# Substitutions in a minibinder against a Streptomyces HEAT repeat-containing protein

The target is a HEAT repeat-containing protein from an unclassified Streptomyces.

Target sequence: MLPVLIEGLESDQVHDRRSAAVALGALGPRAAVVAPRLRGLLAHDELWLRVDAAIALWEVSGRTRETVAALLTAWEQNRHVRVRVAECLARMGPVPEGSAAAHVLRSELVSVRRHNAMDGGYGSHDIHEDEKLLALCRQALRGAGKGSTP

Starting binder sequence: SKTPKEKDRELLAAIRTANLAAGATDGSPEGHAIMFAIRVFAKVHGVSLSEPMALLAEIKRARQ

Modelled complex:
Amino acid sequence: MLPVLIEGLESDQVHDRRSAAVALGALGPRAAVVAPRLRGLLAHDELWLRVDAAIALWEVSGRTRETVAALLTAWEQNRHVRVRVAECLARMGPVPEGSAAAHVLRSELVSVRRHNAMDGGYGSHDIHEDEKLLALCRQALRGAGKGSTP
Amino acid sequence: SKTPKEKDRELLAAIRTANLAAGATDGSPEGHAIMFAIRVFAKVHGVSLSEPMALLAEIKRARQ
């Protein structure tokens, strides 16, 4: 089945390309042969595919620098990927102190979200997702710095 | 010593285990990845979807 999972990365449907990337990532080093193809997907037009390919690249190869660069680019482009990006950063272990990832996560923790939480369109599920994002940011920073940021 | 189908059962189980640990739900990317792997298994081995789904259901019960 591995060759057919790999073929899924080139499916006509973006949804199937994402599912193939996530499935290959779940195999970890058993799918290390796919790393060059996942690396190629880091430049793809589809934001969510870039995110899933970056996560999968780390899972199959341990390539941290390239994965983090792609995830931080996606973080800047669309706030809706931030929970998924933060989940990956937390799984990679504490981000290094002074790194670009640490700065992005700390900036999120101190950002104007208290003000944005009062904006129209916010509901209880939006608040829960925001709390999840902040908890993941703190988890990813654990051991990177003090973690006393409000 | 392992047949191709036995190797692919192990791959399917590994995909499910990792994605459940990552918080797979029916609507999540992890849940979609499990369903995609089920469809690929069924296609590769010429079986109905019920076979890989039953295999994964048995693994779930054994871990509880």
């Amino acid at each position: 089945m591995l060759p057919v999972l790999i073929e899924g990365l080139e499916s006509d449907q973006v949804h199937d390309r994402r599912s193939a990337a996530v499935a290959l990532g779940a195999l970890g080093p058993r799918a290390a042969v796919v790393a060059p193809r996942l690396r190629g997907l880091l430049a793809h037009d589809e934001l969510w595919l870039r995110v899933d390919a970056a996560i999968a690249l780390w899972e199959v190869s341990g390539r941290t620098r390239e994965t983090v660069a792609a995830l931080l680019t996606a973080w800047e482009q669309n706030r809706h990927v931030r929970v998924r990006v933060a989940e990956c950063l937390a799984r990679m272990g504490p981000v290094p102190e002074g790194s670009a990832a640490a700065h992005v996560l700390r900036s999120e923790l101190v950002s104007v979200r208290r003000h944005n939480a009062m904006d129209g369109g916010y509901g209880s599920h939006d608040i829960h997702e925001d709390e999840k994002l902040l908890a993941l940011c703190r988890q990813a920073l654990r051991g990177a710095g003090k973690g006393s940021t409000p | 010593s392992k047949t191709p189908k036995e190797k692919d059962r192990e791959l399917l189980a590994a995909i499910r285990t990792a994605n459940l640990a990552a918080g797979a739900t029916d609507g999540s990317p992890e849940g979609h990845a499990i369903m995609f792997a089920i469809r690929v298994f069924a296609k590769v081995h010429g079986v109905s979807l019920s076979e890989p789904m039953a295999l994964l259901a048995e693994i779930k019960r054994a871990r509880q």

All structures and binding outcomes here are computed predictions, with no experimental measurements behind them.

## 1. Glu30Phe and Phe36His

In the starting design, the first baseline, binder Glu30 forms a salt bridge with target Arg84, and its helix 2 neighbor Phe36 lies against target Leu5, Asp16, Ser19 and Ala20. The mutant carrying Glu30Phe and Phe36His is predicted to be a far weaker binder, and the baseline stands.

The mutant cannot be placed reliably on the target, so its contacts are unknown. A smaller, more polar histidine may fill the Phe36 site poorly, but the two substitutions are not separated.

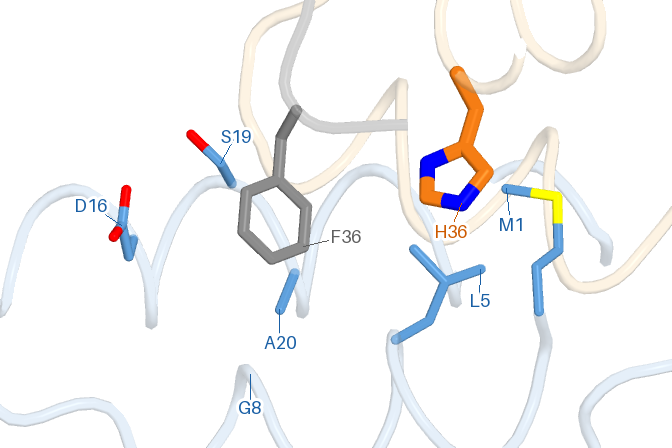
Phe36His, overlaid on the earlier design's pose, with the old side chain in gray, the new one in orange, and target Met1, Leu5, Gly8, Asp16, Ser19 and Ala20 in blue. Dashes in these pictures mark polar contacts in a single prediction; some don't hold up in repeat predictions, and the text doesn't count them.

## 2. Ala18Lys and Ala22Leu

On binder helix 1, Ala18 touches target Ala26, while Ala22 has no consistent partner. When Ala18Lys and Ala22Leu are modeled together, the complex is stabilized, and this mutant becomes the baseline.

Lys18 keeps the Ala26 contact, and Leu22 reaches target Arg91. The longer side chains may cover more surface, outweighing the repulsion expected between Lys18 and the nearby Arg91, although neither can be credited alone.

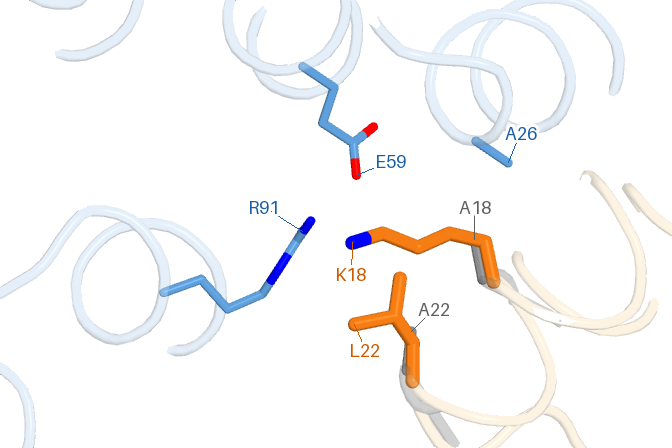
Ala18Lys and Ala22Leu with target Ala26, Glu59 and Arg91.

## 3. His32Asn

His32Asn replaces a helix 2 residue that only grazes target Ser19. The predicted binding verdict is neutral, and the baseline is kept.

Asn32 rests against target His15. Exchanging one modest contact for another probably gains little.

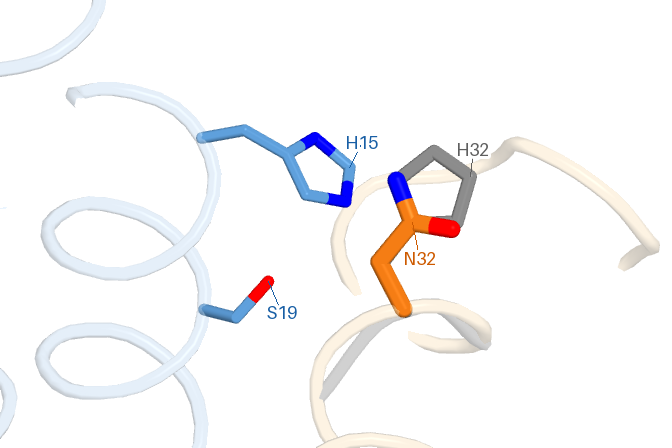
His32Asn with target His15 and Ser19.

## 4. Pro29Ala

Pro29Ala removes a helix 2 proline that leans on target Arg84. The mutant is predicted to bind about as well as the baseline and is not carried forward.

Ala29 makes only glancing contact with target Arg18, Val22 and Arg84, which suggests that the closer fit of the proline ring contributes little.

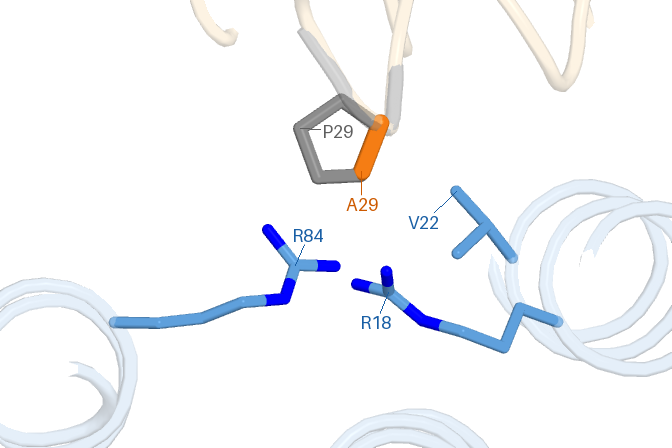
Pro29Ala with target Arg18, Val22 and Arg84.

## 5. Leu12Ala and Asn19Gln

On binder helix 1, Leu12 brushes target Met1, and Asn19 lightly touches target Val22 and Ala26. Modeling Leu12Ala with Asn19Gln destabilizes the complex, and both are dropped.

Ala12 contacts Met1, while Gln19 lies against Ala26 and hydrogen bonds to the Val22 backbone. These apparent gains do not explain the loss or show which substitution causes it.

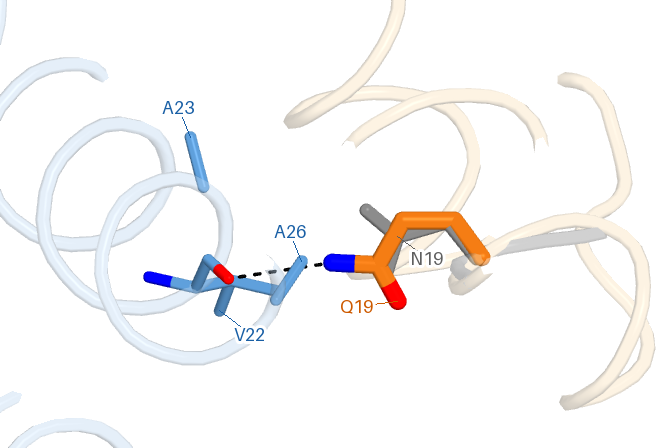
Asn19Gln with target Val22, Ala23 and Ala26.

## 6. Lys18Arg

Lys18Arg alters the helix 1 residue that touches target Ala26 and sits near target Arg91. The computed verdict is neutral, so lysine stays.

Arg18 retains the Ala26 contact and adds a salt bridge to target Glu59 and a hydrogen bond to the backbone of target Val22. Binder Ala33 also meets target Ser19. The cost of stripping water from the polar groups may offset the new bonds, and the like charge of Arg91 remains close.

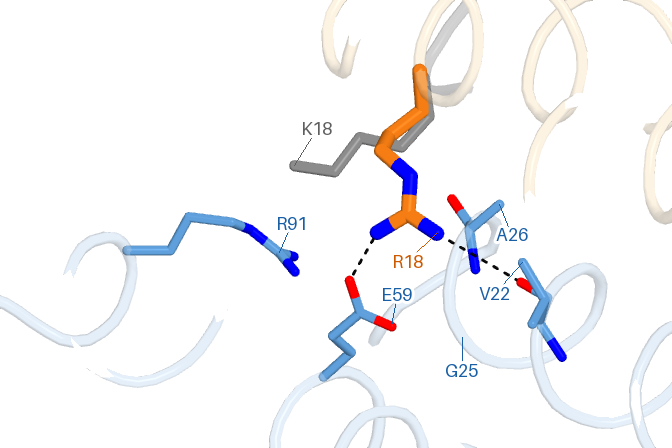
Lys18Arg with target Val22, Gly25, Ala26, Glu59 and Arg91.

## 7. Ala33Met

Ala33Met enlarges a helix 2 residue seated against target Val22 and Ala23. Relative to the baseline, the mutant is a far weaker predicted binder and is discarded.

Met33 touches both residues and target Ser19, but binder Ile15 loses contact with Ala23. The space probably suits only a small side chain, so that methionine wedges the helices away from the target.

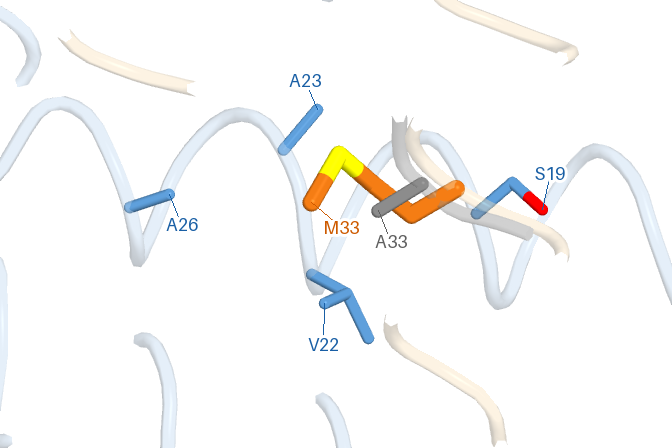
Ala33Met with target Ser19, Val22, Ala23 and Ala26.

## 8. Leu11Val

Leu11Val shortens a helix 1 side chain that contacts target Met1 and Leu27. The modeled complex is essentially unaffected, and Leu11 is retained.

Valine reaches the same partners, so the full length of leucine appears unnecessary.

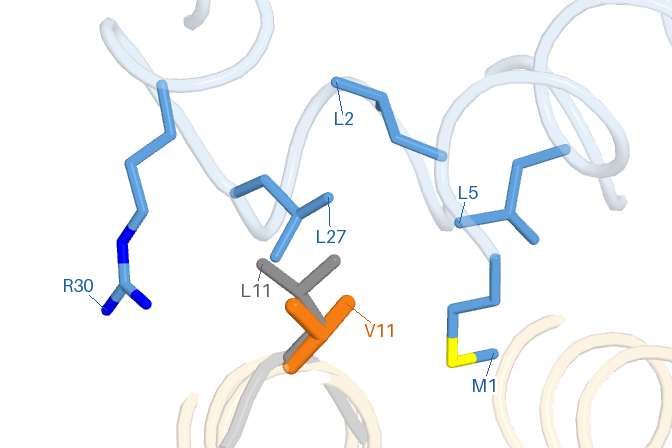
Leu11Val with target Met1, Leu2, Leu5, Leu27 and Arg30.

## 9. Ile15Leu

Ile15Leu changes the branching of a helix 1 residue that lies against target Ala23, Ala26 and Leu27. The verdict on predicted binding is neutral, leaving the baseline unchanged.

Leu15 keeps these contacts, and the nonpolar patch seems to accept either isomer. Binder Leu12 and Ala33 gain contact with target Met1 and Ser19, respectively, and binder Lys18 forms a salt bridge with target Glu59, all without evident benefit.

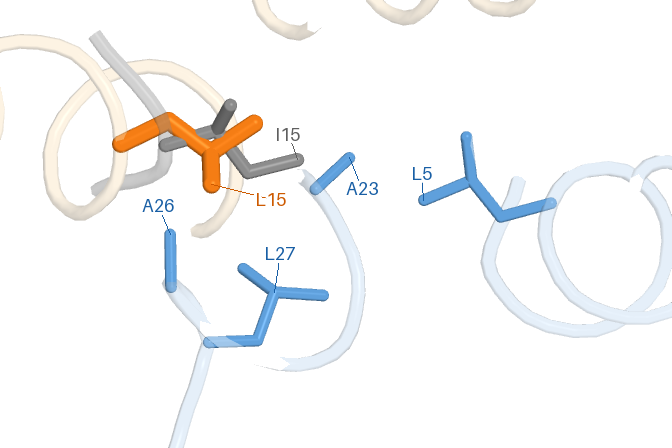
Ile15Leu with target Leu5, Ala23, Ala26 and Leu27.

## 10. Arg16Ile

Arg16Ile replaces a charged helix 1 residue that has no sustained contact with the target. The mutant is predicted to be a stronger binder and becomes the baseline, which now carries Ala18Lys, Ala22Leu and Arg16Ile.

Ile16 also stays clear of the target, so contacts do not account for the gain. An indirect effect on the packing of the binder's own helices is possible.

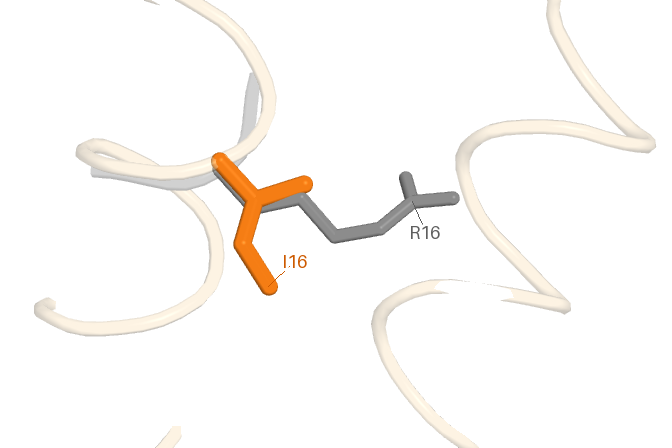
Arg16Ile, with no target residue near enough to be drawn.

## 11. Leu22Ala and Val44Leu

Binder Leu22, on helix 1, touches target Arg91, and binder Val44, on helix 2, touches target Met1 and Val4. When Leu22Ala and Val44Leu are modeled, the complex is about as stable as before, and neither is adopted.

Ala22 gives up Arg91, Leu44 keeps only Met1, and binder Leu12 settles against Met1. Unless the changes compensate for each other, the Leu22 contact appears dispensable in this background.

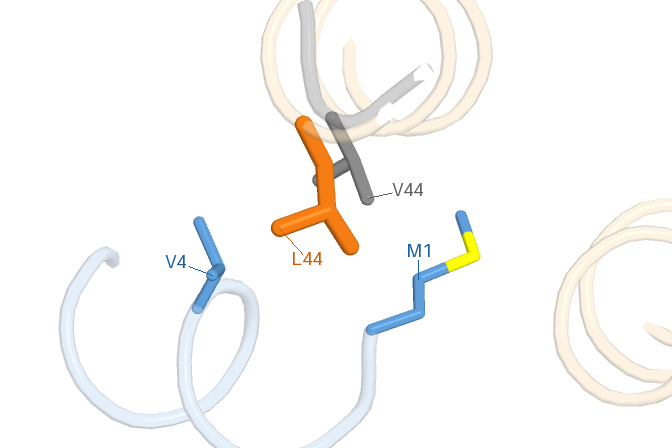
Val44Leu with target Met1 and Val4.

## 12. Leu12Phe

Leu12Phe places an aromatic ring on helix 1 where leucine skims target Met1. The predicted verdict is neutral, and the baseline stands.

Phe12 makes fuller contact with Met1. Several binder residues already surround that methionine, so further coverage may add little.

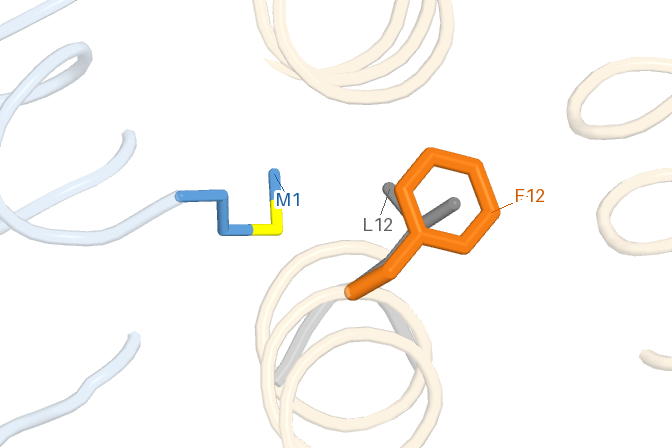
Leu12Phe with target Met1.

## 13. Asp8Ala and Ala33Pro

Asp8, on binder helix 1, touches target Met1 and hydrogen bonds to its backbone, while Ala33, on helix 2, sits against target Val22 and Ala23. With Asp8Ala and Ala33Pro, the mutant is expected to bind more weakly than the baseline and is set aside.

Ala8 still touches Met1 but lacks the hydrogen bond, and Pro33 contacts target Ser19 and Val22. Binder Pro29 and Glu30 lose their interactions with target Arg84, and Met1 gains binder Leu12 as a partner while losing binder Val40. Proline, which has no backbone amide hydrogen, may distort helix 2, although the loss of Asp8 could also contribute.

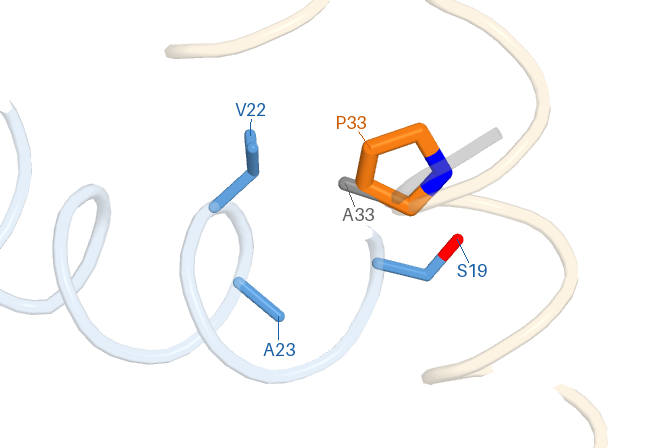
Ala33Pro with target Ser19, Val22 and Ala23.

## 14. Ala37Leu

Ala37Leu adds bulk on helix 2 where alanine just reaches target Met1 and Leu5. In the model, the complex is destabilized, so Ala37 stays.

Leu37 presses against both residues, and binder Ala33 picks up target Ser19. The added contact may reflect crowding, with leucine altering how the helix sits.

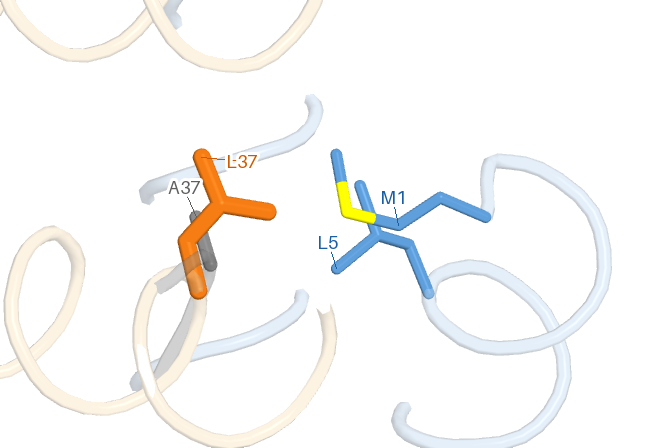
Ala37Leu with target Met1 and Leu5.

## 15. Leu11His and Glu30Thr

Binder Leu11 contacts target Met1 and Leu27 from helix 1, and binder Glu30 pairs with target Arg84 from helix 2. For Leu11His with Glu30Thr, the computed verdict is neutral, and the baseline is kept.

His11 preserves both contacts, whereas Thr30 loses the salt bridge and only brushes target Val22 and Arg84. The bridge therefore seems nonessential. This points toward Phe36His as a cause of the large loss in mutant 1, although phenylalanine at position 30 could be harmful in itself.

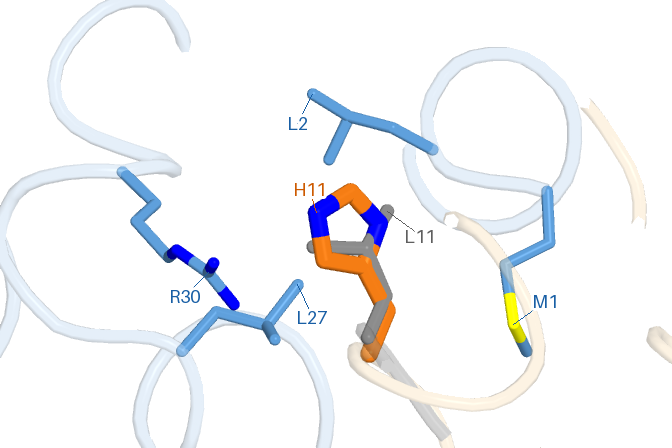
Leu11His with target Met1, Leu2, Leu27 and Arg30.

## 16. His32Asn and Lys60Glu

His32Asn, at the helix 2 position that grazes target Ser19, is combined with Lys60Glu, at a helix 3 position with no regular target contact. The mutant is predicted to be about as effective a binder as the baseline and is not retained.

Asn32 again meets target His15, and Glu60 finds no partner on the target. Since His32Asn alone is also neutral, the charge reversal appears to matter little.

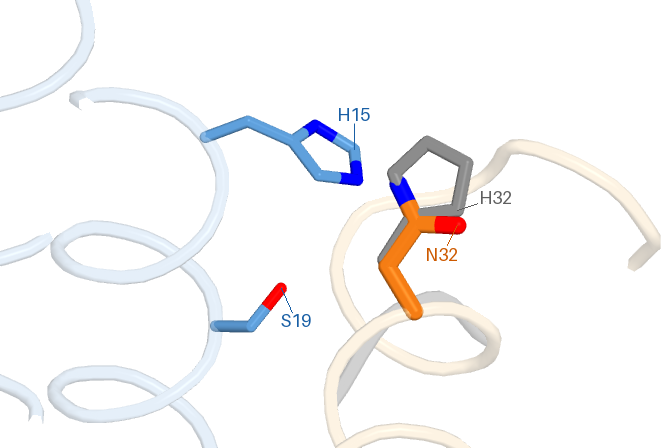
His32Asn with target His15 and Ser19.

## 17. Leu11Met and Val44Leu

Binder Leu11, on helix 1, lies against target Met1 and Leu27, and binder Val44, on helix 2, against target Met1 and Val4. Modeling Leu11Met with Val44Leu leaves the stability of the complex largely unchanged, and neither is kept.

Met11 additionally reaches target Leu2, Leu44 again loses Val4, and binder Leu12 closes on Met1. This nonpolar region apparently accommodates several side-chain shapes.

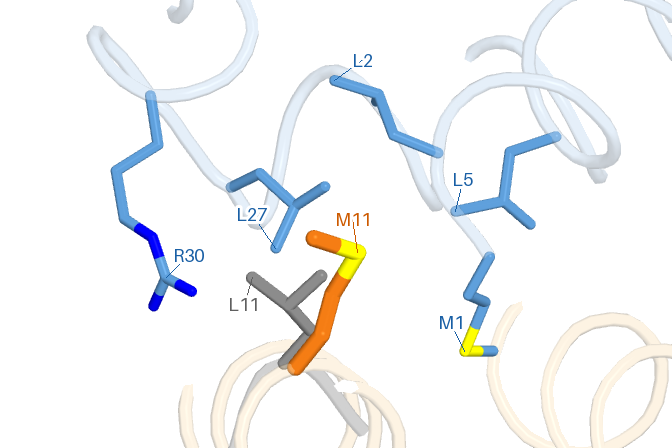
Leu11Met with target Met1, Leu2, Leu5, Leu27 and Arg30.

## 18. His32Leu

His32Leu puts a nonpolar side chain on helix 2 where histidine lightly touches target Ser19. The predicted binding verdict is neutral, and His32 remains.

Leu32 is similarly marginal to Ser19, while binder Ala33 gains contact with that serine. The similar results for histidine, asparagine and leucine suggest that position 32 is peripheral.

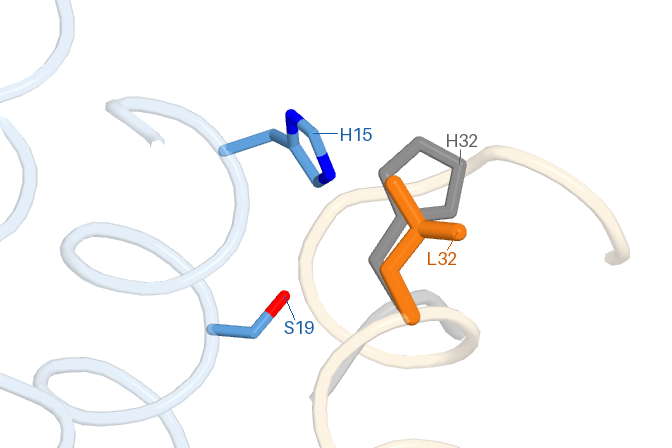
His32Leu with target His15 and Ser19.

## Final design and preferences of the target

The best design overall is mutant 10, which carries Arg16Ile, Ala18Lys and Ala22Leu. It is predicted to bind far better than the starting design, and its interface is modeled with confidence.

Final binder sequence: SKTPKEKDRELLAAIITKNLALGATDGSPEGHAIMFAIRVFAKVHGVSLSEPMALLAEIKRARQ

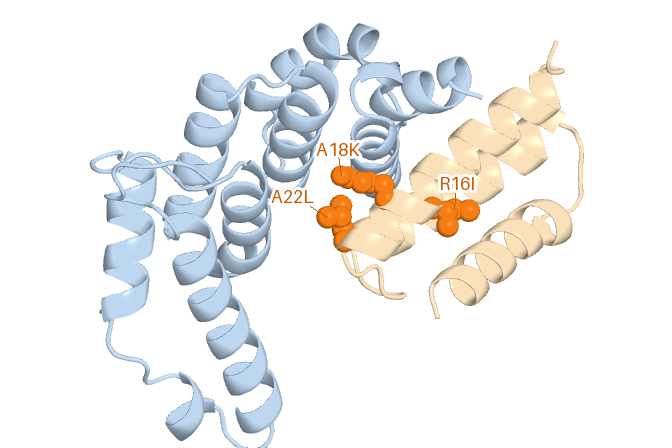
The whole final complex, with the target in pale blue, the binder in pale orange and the side chains that differ from the start as orange spheres.

The predictions favor a binder that lays two helices across a largely nonpolar target surface. On binder helix 2, Phe36 covers target Leu5, Asp16, Ser19 and Ala20, and is probably best kept large and hydrophobic. Binder Val40, Phe41 and Val44 gather around target Met1, and binder Arg39 forms a salt bridge with target Asp16. Positions 39 to 41 are never varied, so their roles rest on the modeled structure alone.

On binder helix 1, Asp8 hydrogen bonds to the backbone of target Met1, and isoleucine or leucine at position 15 covers target Ala23 and Leu27. The predicted gains all arise on this helix: isoleucine at position 16, outside the contact surface, and the pairing of Lys18 with Leu22 near target Ala26 and Arg91. Arginine serves equally at position 18, and Leu22 may be dispensable. Binder positions 11, 29, 32, 44 and 60 tolerate the replacements tried, and position 30 accepts threonine.

The predictions favor alanine at binder positions 33 and 37, where helix 2 appears to leave little room for bulk. They also disfavor Glu30Phe with Phe36His, Leu12Ala with Asn19Gln, and Asp8Ala with Ala33Pro. Preserving the close fit of the helices appears to matter more for predicted binding than adding contacts.